The target is a peptidyl-prolyl cis-trans isomerase from Aureispira.

Target sequence: MRYLILFFCVFSLFACQEQNQQHDLDIQLIKGYIATHNIPAIEDNEENYFYDLYFESGDSIAPILGKGLDIEVSYKAYLLDGTVVSDVSNYIVELDDVIYGWKLAIPKMNINDKMRLLLPSRLAYGSEGQGGIPANSVVIFDIELVDIFPHF

Starting binder: MDLEDIKTEEEFQRYLEEFARKEIGGHLRYRAQREARNAAIAAARARGESTAALYGPLYKEEPDEPEAVDPARFLRGMLEYMGLLRREWRRLQ

Backbone model:
Amino acid sequence: MRYLILFFCVFSLFACQEQNQQHDLDIQLIKGYIATHNIPAIEDNEENYFYDLYFESGDSIAPILGKGLDIEVSYKAYLLDGTVVSDVSNYIVELDDVIYGWKLAIPKMNINDKMRLLLPSRLAYGSEGQGGIPANSVVIFDIELVDIFPHF
Amino acid sequence: MDLEDIKTEEEFQRYLEEFARKEIGGHLRYRAQREARNAAIAAARARGESTAALYGPLYKEEPDEPEAVDPARFLRGMLEYMGLLRREWRRLQ
């Protein structure tokens, strides 16, 4: 009984260390990509995602009076090797339903802004991936925030 | 146009008409997109194919069938919000 408990504790620490190693690798891969492509990205040090607001429209967003938020976006998603995994125009989605990296980054945008968002796998599709996106994939998004709607 | 830029009742009425047009248009596009996506997901599952690209930036664990959007609920919500917009506009005057 005591040895079984110790075994589970050691196994859990090993699994945690591997998740942290993957996250650190993802961040190093992103930094390498940014340097190679000369992207003037900003690092969010608390959540470790990278973004470049490469077009700022100057448009303002009217306050949403006590409602949730729907967003309309046009975006392209691709892997570090340049493989395009999604290319969508005028897609409407509730902000509460998107991947965590988008929940962090979209609030930094005004309507008609364009952002390149570079996400470690933990902030995108994680160790399981999603269909055409392999496990532990860094994903890069080019996002245009087309519009915002109150969610009724 | 921001609410603080609106000076007259006539201007505010035009603002509300444009707001309603935008919201109805967005709502109709949202419904069409959800219906098309749900149909594509069902077809992909019937063929044993991946559904990942069909979710876009959504969680991969999104519900299989989204709740049907009630047009009456949408209309009530929009009209209530337009009332909030009028209250805020009057405060800014």
């Amino acid at each position: 009984m005591r040895y079984l408990i110790l075994f589970f504790c050691v196994f859990s620490l090993f699994a945690c260390q591997e998740q942290n190693q993957q996250h650190d690798l993802d961040i190093q891969l992103i930094k390498g990509y940014i340097a190679t492509h000369n992207i003037p990205a900003i690092e969010d040090n608390e959540e470790n995602y990278f973004y470049d607001l490469y077009f700022e429209s100057g448009d303002s967003i009217a306050p949403i009076l006590g409602k949730g938020l729907d967003i309309e976006v046009s975006y392209k998603a691709y892997l570090l090797d340049g493989t395009v995994v999604s290319d969508v125009s005028n897609y409407i989605v509730e902000l509460d339903d998107v991947i965590y990296g988008w929940k962090l980054a979209i609030p930094k945008m005004n309507i008609n802004d364009k952002m390149r968002l570079l996400l470690p796998s933990r902030l995108a599709y994680g160790s399981e991936g999603q269909g055409g996106i392999p496990a532990n994939s860094v994903v890069i998004f080019d996002i245009e925030l087309v519009d915002i709607f109150p969610h009724f | 146009m921001d609410l603080e830029d609106i000076k007259t009742e006539e201007e505010f009425q035009r603002y509300l008409e444009e707001f309603a047009r935008k919201e109805i248009g967005g709502h109709l596009r949202y419904r069409a997109q959800r219906e098309a996506r749900n149909a594509a997901i069902a077809a992909a599952r019937a063929r044993g194919e991946s559904t990942a690209a069909l979710y876009g930036p959504l969680y991969k664990e999104e519900p299989d069938e989204p709740e049907a959007v009630d047009p009456a609920r949408f209309l009530r919500g929009m009209l209530e919000y337009m009332g909030l917009l009028r209250r805020e506009w009057r405060r800014l005057q």

Every structure and outcome here comes from computation, and none is measured.

Q: In the starting binder, Phe19 rests on the target's Pro150, Gly26 grazes its Ile92 and Phe149, Asn38 makes no lasting contact, and Tyr59 packs and pairs backbones with its Asp97. Is F19L+G26V+N38F+Y59E predicted to bind better, worse or the same?

A: Far worse. The mutant has no reliable bound position, so contacts cannot show which substitution is responsible. The starting design remains the parent.

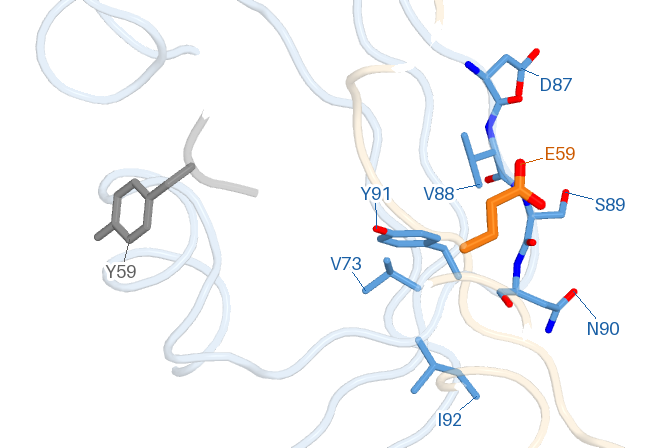
Y59E laid onto the parent's pose, with the old side chain gray, the new one orange and target residues, including Asn90, Tyr91 and Ile92, blue. Only one of the repeated predictions is pictured each time, with dashes for its possible hydrogen bonds; the discussion ignores those that don't recur across predictions.

Q: Is K22E+Y55F+Y59M+Y81M likely to strengthen modelled binding? The binder's Lys22 forms a salt bridge with target Asp147, Tyr55 brushes target Tyr91 and Gln130, Tyr59 lies against target Asp97, and Tyr81 hydrogen-bonds to the backbone of target Leu65.

A: No, it is predicted to weaken it greatly, leaving no trustworthy complex. Reversing the charge beside Asp147 and removing Tyr81's hydroxyl are plausible causes, though neither is tested alone.

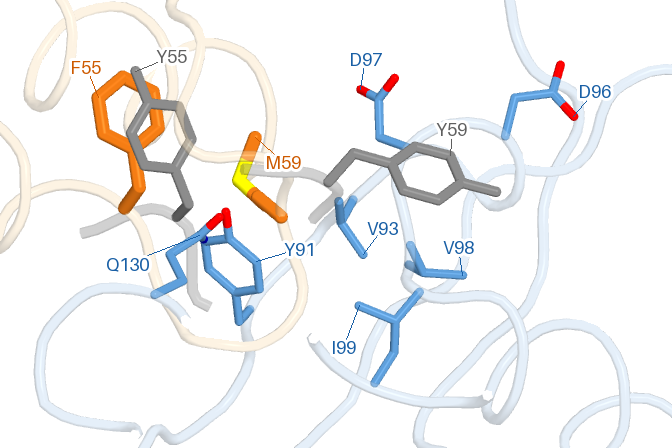
Y59M and Y55F, with target Tyr91, Asp97 and Gln130.

Q: Gln33, in the binder's first helix, hydrogen-bonds to the target backbone at Asn90 and Ile92 and packs against Tyr91 and Ile92. Would Q33V make predicted binding worse or better?

A: Much worse, with no dependable placement on the target. Valine is shorter and has no amide, so it probably loses a polar anchor. Its branching also suits a helix less well.

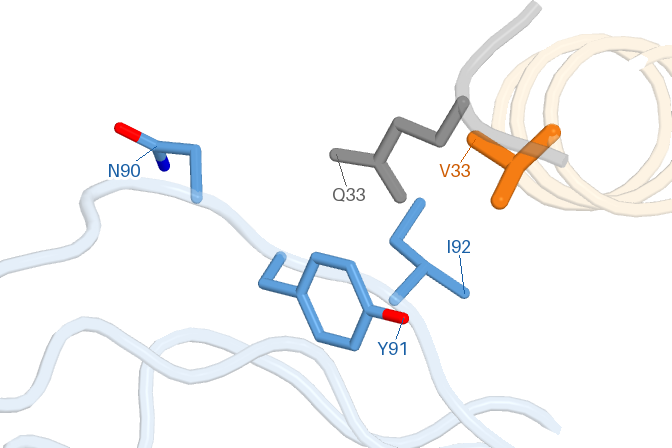
Q33V, with target Asn90, Tyr91 and Ile92.

Q: Which way does computed binding move with Y59H, which replaces the binder's loop tyrosine lying against target Asp97?

A: It stays roughly flat. His59 trades the Asp97 contacts for a backbone hydrogen bond to target Gln130, and binder Arg29 stops packing against target Ile92. Tyrosine itself seems dispensable here, but the substitution is not kept.

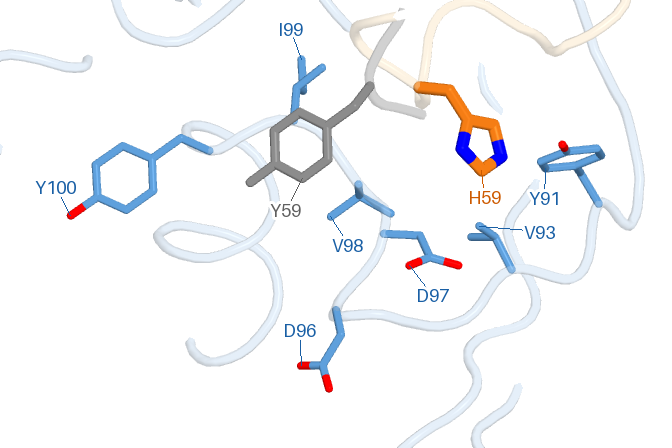
Y59H, with target Val93, Asp97 and Ile99.

Q: Glu23, in the binder's first helix, lies against target Phe149, Pro150 and Phe152. Is E23V bad news for predicted binding?

A: Neither good nor bad. Val23 keeps only the Phe152 contact, suggesting that this nonpolar patch has little need of glutamate's charge or length.

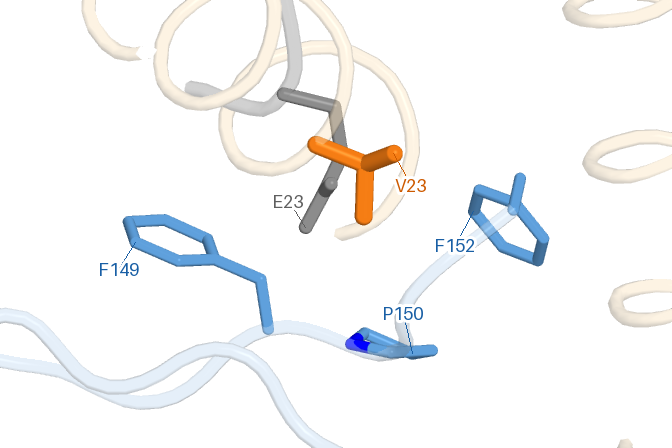
E23V, with target Phe149, Pro150 and Phe152.

Q: After E23Q+Y30R+Y81R+L85E, is the binder expected to attach better? Its Glu23 and Tyr81 both meet target Pro150 and Phe152, and Tyr30 covers target Ile92. Tyr81 also holds target Leu65, which binder Leu85 just reaches.

A: No, it is expected to attach far less well, and no convincing complex emerges. Placing new charges against hydrophobic residues may be the trouble, but the effects cannot be separated.

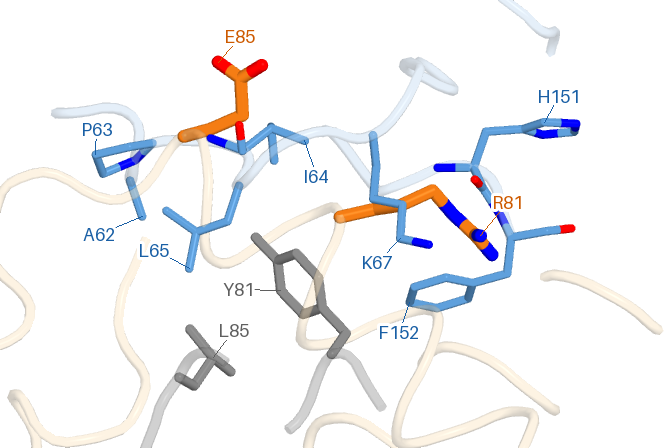
Y81R and L85E laid onto the parent's pose, with target Leu65, Lys67 and Phe152.

Q: The binder's loop residue Pro57 nestles against target Tyr75, Val98 and Trp102 and shares a backbone hydrogen bond with target Ile99. Does P57N come out better, worse or the same in the prediction?

A: About the same. Asn57 instead hydrogen-bonds with target Val85, Ser86 and Tyr125. Binder Gly56 gains a backbone bond to Tyr75, while Arg29 loses its packing against target Ile92. The new polar contacts may offset the lost packing, and the parent keeps proline.

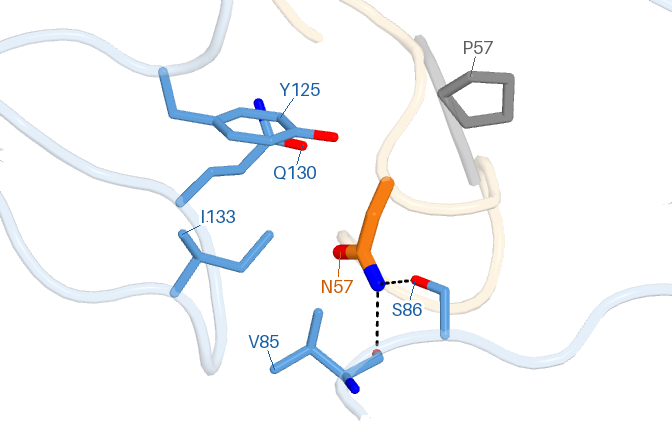
P57N, with the parent laid onto the mutant's pose beside target Val85, Ser86 and Tyr125.

Q: Gly26, in the binder's first helix, only skims target Ile92 and Phe149. Is G26V likely to strengthen modelled binding?

A: Yes, and this mutant becomes the parent. Val26 packs against Phe149 and binder Phe19 now reaches target Phe152, although Lys22 loses its hydrogen bond to the backbone of target Ile148. Valine probably fills a gap beside the aromatic ring. The first mutant also contained G26V, so its poor result likely involves the accompanying substitutions.

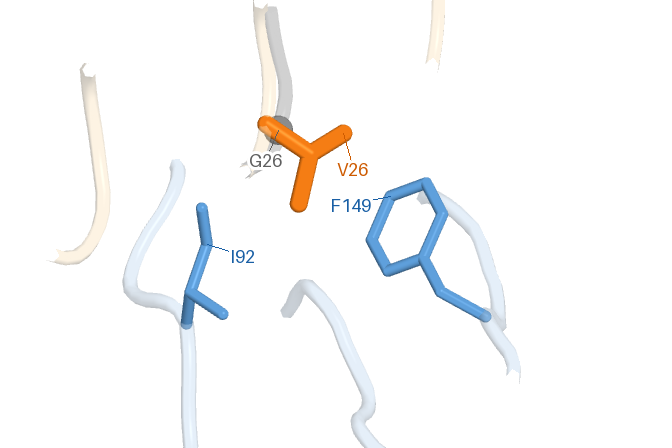
G26V, with target Ile92 and Phe149.

Q: One turn along, binder Arg29 forms a salt bridge with target Glu72 and leans on target Ile92. Would R29L make predicted binding worse or better?

A: Worse. Leu29 still meets Ile92 but cannot pair with Glu72, and binder Phe19 loses target Phe152. Hydrophobic contact alone apparently does not replace the charge pair.

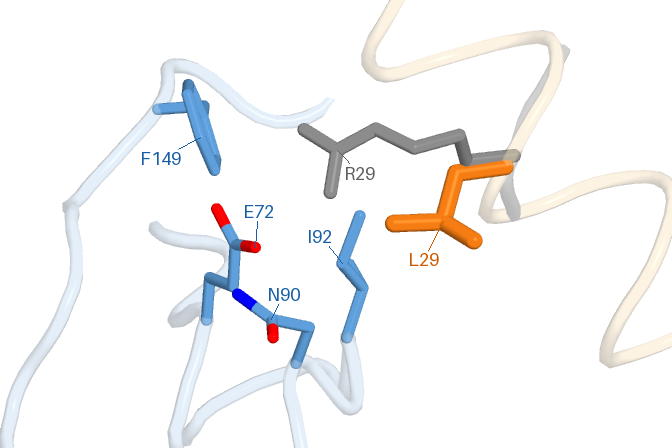
R29L, with target Glu72, Ile92 and Phe149.

Q: Which direction does computed binding take with E23Q+T51P+G56L+Y59E? In the parent, Glu23 touches target Pro150 and Phe152, and Thr51 in the second helix has no steady partner. In the loop, Gly56 grazes target Gln130, while Tyr59 bonds to it through the backbone and packs against target Val93 and Asp97.

A: Upward, and all four substitutions pass into the new parent. Leu56 packs against target Tyr125 and Ile133 and makes a backbone hydrogen bond to target Tyr75. Glu59 pairs backbones with Asp97 and forms a salt bridge with target Lys103. Gln23 keeps Phe152, Pro51 has no steady contact, and binder Leu58 loses Val93. The new loop contacts are the likeliest source of the gain, though this mutant cannot apportion credit.

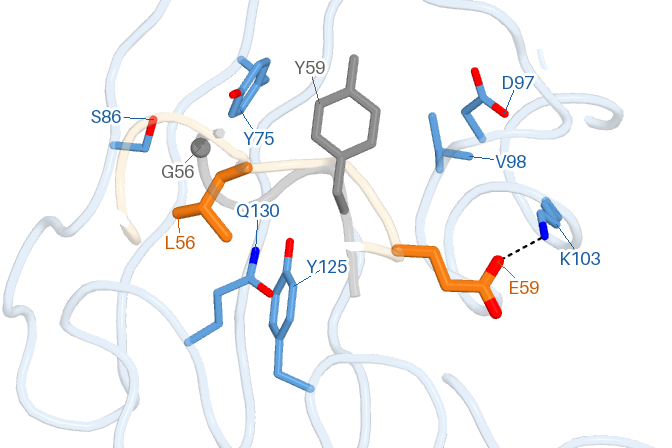
Y59E and G56L, with target Tyr75, Asp97, Lys103 and Tyr125.

Q: Is A53S+E59D+E61D+M78K bad news for modelled binding? The binder's Ala53 sits on target Gly131, Glu59 pairs with target Lys103, Glu61 brushes target Gln130, and Met78 in the third helix rests on target Phe152.

A: Yes, it is bad news. Asp59 keeps the backbone bond to target Asp97 and touches target Ile99, but the salt bridge is gone, perhaps because aspartate is too short. Ser53 leaves Gly131, Asp61 remains marginal, Lys78 still meets Phe152, and binder Leu84 gains contact with target Leu65. Any of the substitutions could contribute to the decline.

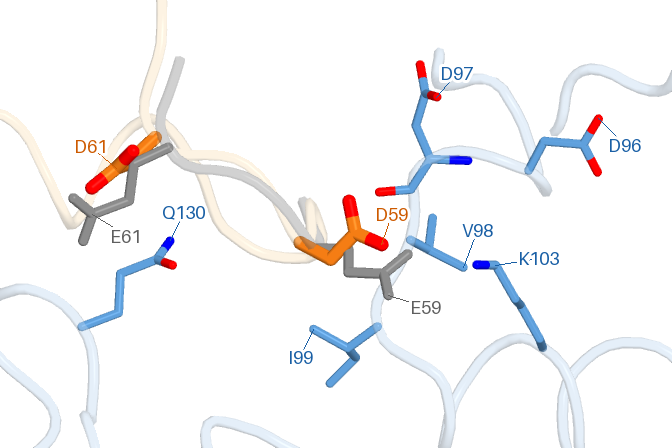
E59D and E61D, with target Asp97, Ile99, Lys103 and Gln130.

Q: With R29K+L56Y+E61Q+M78Q, is the binder expected to attach better than the parent? Its Arg29 pairs with target Glu72, Leu56 fits against target Tyr125 and Ile133, Glu61 skims target Gln130, and Met78 covers target Phe152.

A: No, far less well in the prediction, and the binder shifts on the target. Tyr56 makes only glancing contacts, losing the backbone bond to target Tyr75, and binder Leu85 comes off target Leu65. Lys29 and Gln78 keep their predecessors' partners, and Gln61 packs against Gln130. A rigid ring may fit poorly at position 56, although that substitution is not isolated.

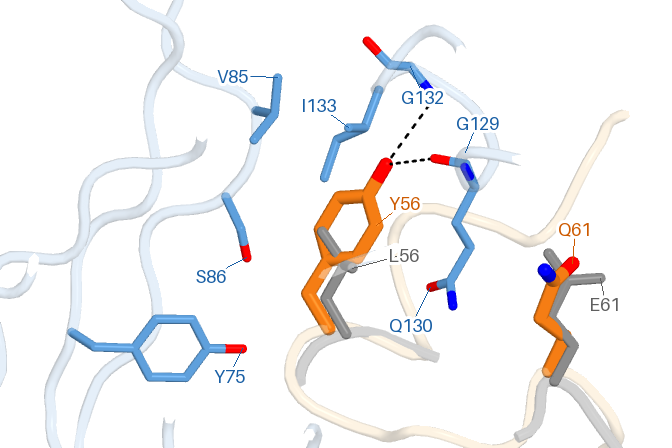
L56Y and E61Q, with target Tyr75, Gln130 and Ile133.

Q: E59Y restores the binder's original tyrosine where glutamate engages target Asp97 and Lys103. Is predicted binding better, worse or the same?

A: Worse. Tyr59 packs against Asp97 and makes a backbone bond to target Gln130, but loses both the salt bridge and the backbone pairing with Asp97. Binder Pro57 also loses target Tyr91, while Tyr81 gains target Lys67. This single substitution shows that glutamate helps in this parent, probably by pairing with Lys103.

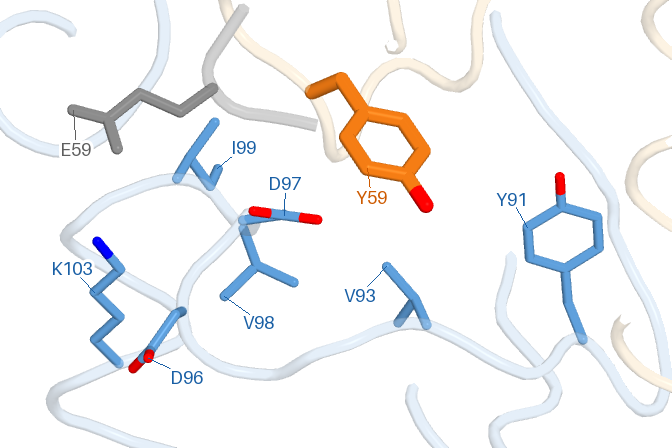
E59Y, with target Tyr91, Asp97 and Lys103.

Q: Binder Leu56 lies against target Tyr125 and Ile133, with its backbone bonded to target Tyr75. Is L56I likely to strengthen computed binding?

A: No, it is about neutral. Ile56 keeps those contacts and adds target Val85, Ser86 and Phe141. The pocket seems to accept either branched shape, and leucine stays.

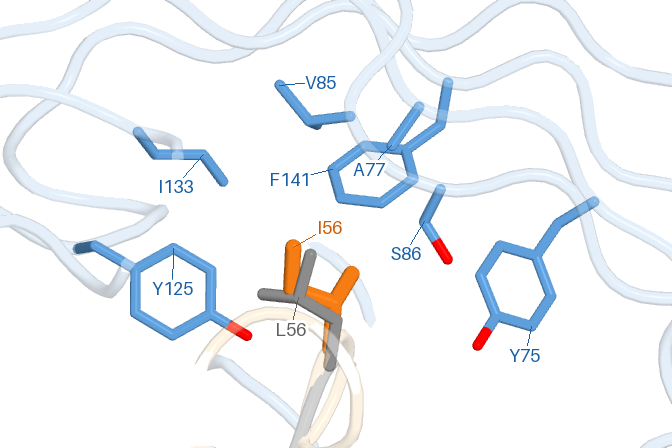
L56I, with target Tyr75, Val85, Tyr125, Ile133 and Phe141.

Q: Would L56M, which gives the binder an unbranched chain where leucine meets target Tyr125 and Ile133, make modelled binding worse or better?

A: Neither. Met56 retains leucine's contacts and also packs against target Tyr75, Ala77, Val85, Ser86 and Phe141. Touching more residues brings no clear gain, possibly because leucine already supplies most of the useful burial.

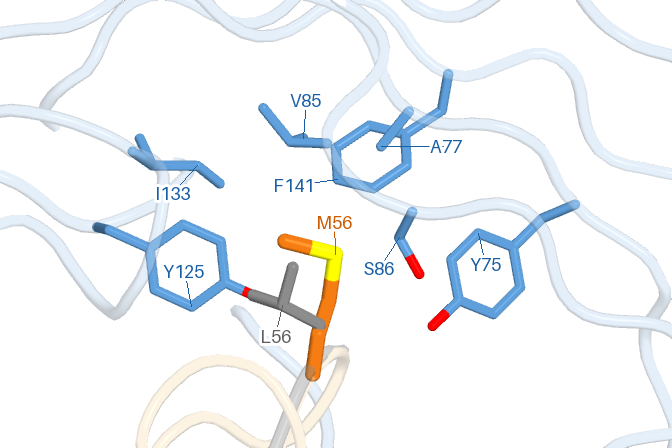
L56M, with target Tyr75, Ala77, Tyr125, Ile133 and Phe141.

Q: Where does predicted binding go with Y30D+E59R+F74M+L84R? The binder's Tyr30 covers target Ile92, Glu59 pairs with target Lys103, Phe74 rests on target Phe152, and Leu84 just reaches target Leu65.

A: Downward. Asp30 still touches Ile92 but lies near target Asp70. Arg59 bonds to the target backbone at Asp96 and Asp97 but sits close to Lys103. Met74 hardly reaches Phe152, Arg84 remains peripheral, and binder Leu58 regains target Val93. Repulsion between like charges and thinner aromatic packing could each play a part.

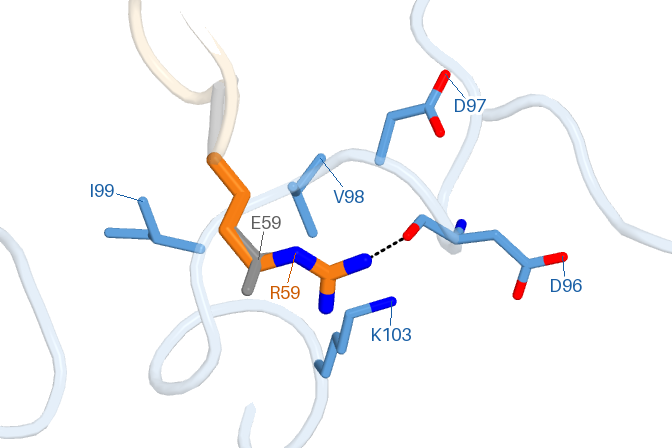
E59R, with target Asp96, Asp97 and Lys103.

Q: Met78, in the binder's third helix, presses against target Phe152. Is M78S bad news for computed binding?

A: Yes, very bad news, as the mutant finds no reliable bound position. Serine is probably too small to cover the ring. The longer lysine and glutamine both kept this contact, although in mutants that also fell behind the parent.

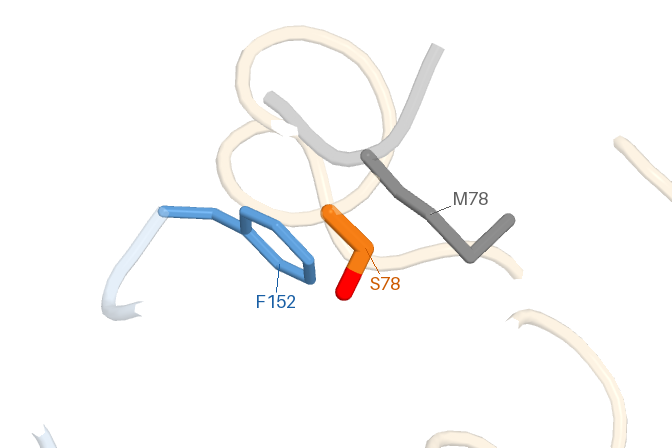
M78S laid onto the parent's pose, with target Phe152.

The best design overall is E23Q+G26V+T51P+G56L+Y59E, which has a confidently modelled interface and is predicted to bind far better than the start.

Final binder: MDLEDIKTEEEFQRYLEEFARKQIGVHLRYRAQREARNAAIAAARARGESPAALYLPLEKEEPDEPEAVDPARFLRGMLEYMGLLRREWRRLQ

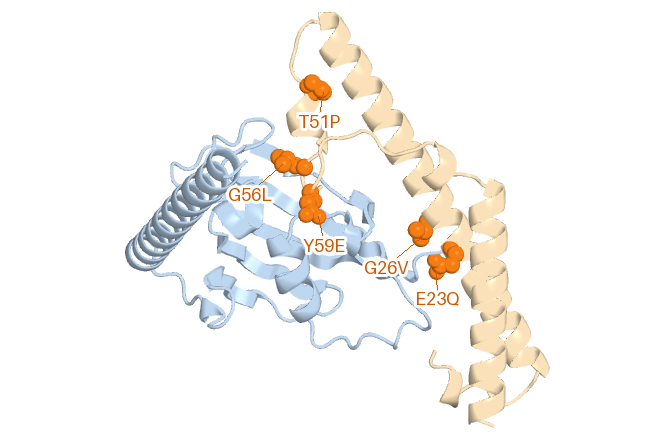
The final complex, with the target pale blue, the binder pale orange and the side chains that differ from the start as orange spheres.

Q: What does this target want from a binder?

A: The predictions favor hydrophobic cover for the target's Phe149, Pro150 and Phe152, supplied by binder Phe19, Val26, Phe74, Met78 and Tyr81. The clearest evidence is for valine over glycine at 26 and methionine over serine at 78, while position 23 is more tolerant. Tyr81 and Leu85 extend this surface to target Leu65.

Along the first helix, the predictions favor Gln33 for bonding to the backbone of target Ile92, and a positive side chain at 29 opposite target Glu72. Binder Lys22 pairs with target Asp147 and Tyr30 covers Ile92, though neither is tested alone. In the loop, leucine, isoleucine and methionine serve about equally at 56, against target Tyr125 and Ile133, and glutamate is preferred at 59, within reach of target Lys103.

The predictions argue against shrinking Met78 to serine or swapping the polar ends of Gln33 and Arg29 for plain hydrocarbon. Less certainly, because the evidence comes from combined substitutions, they also disfavor tyrosine at 56, new charges against hydrophobic patches, and like charges facing across the interface.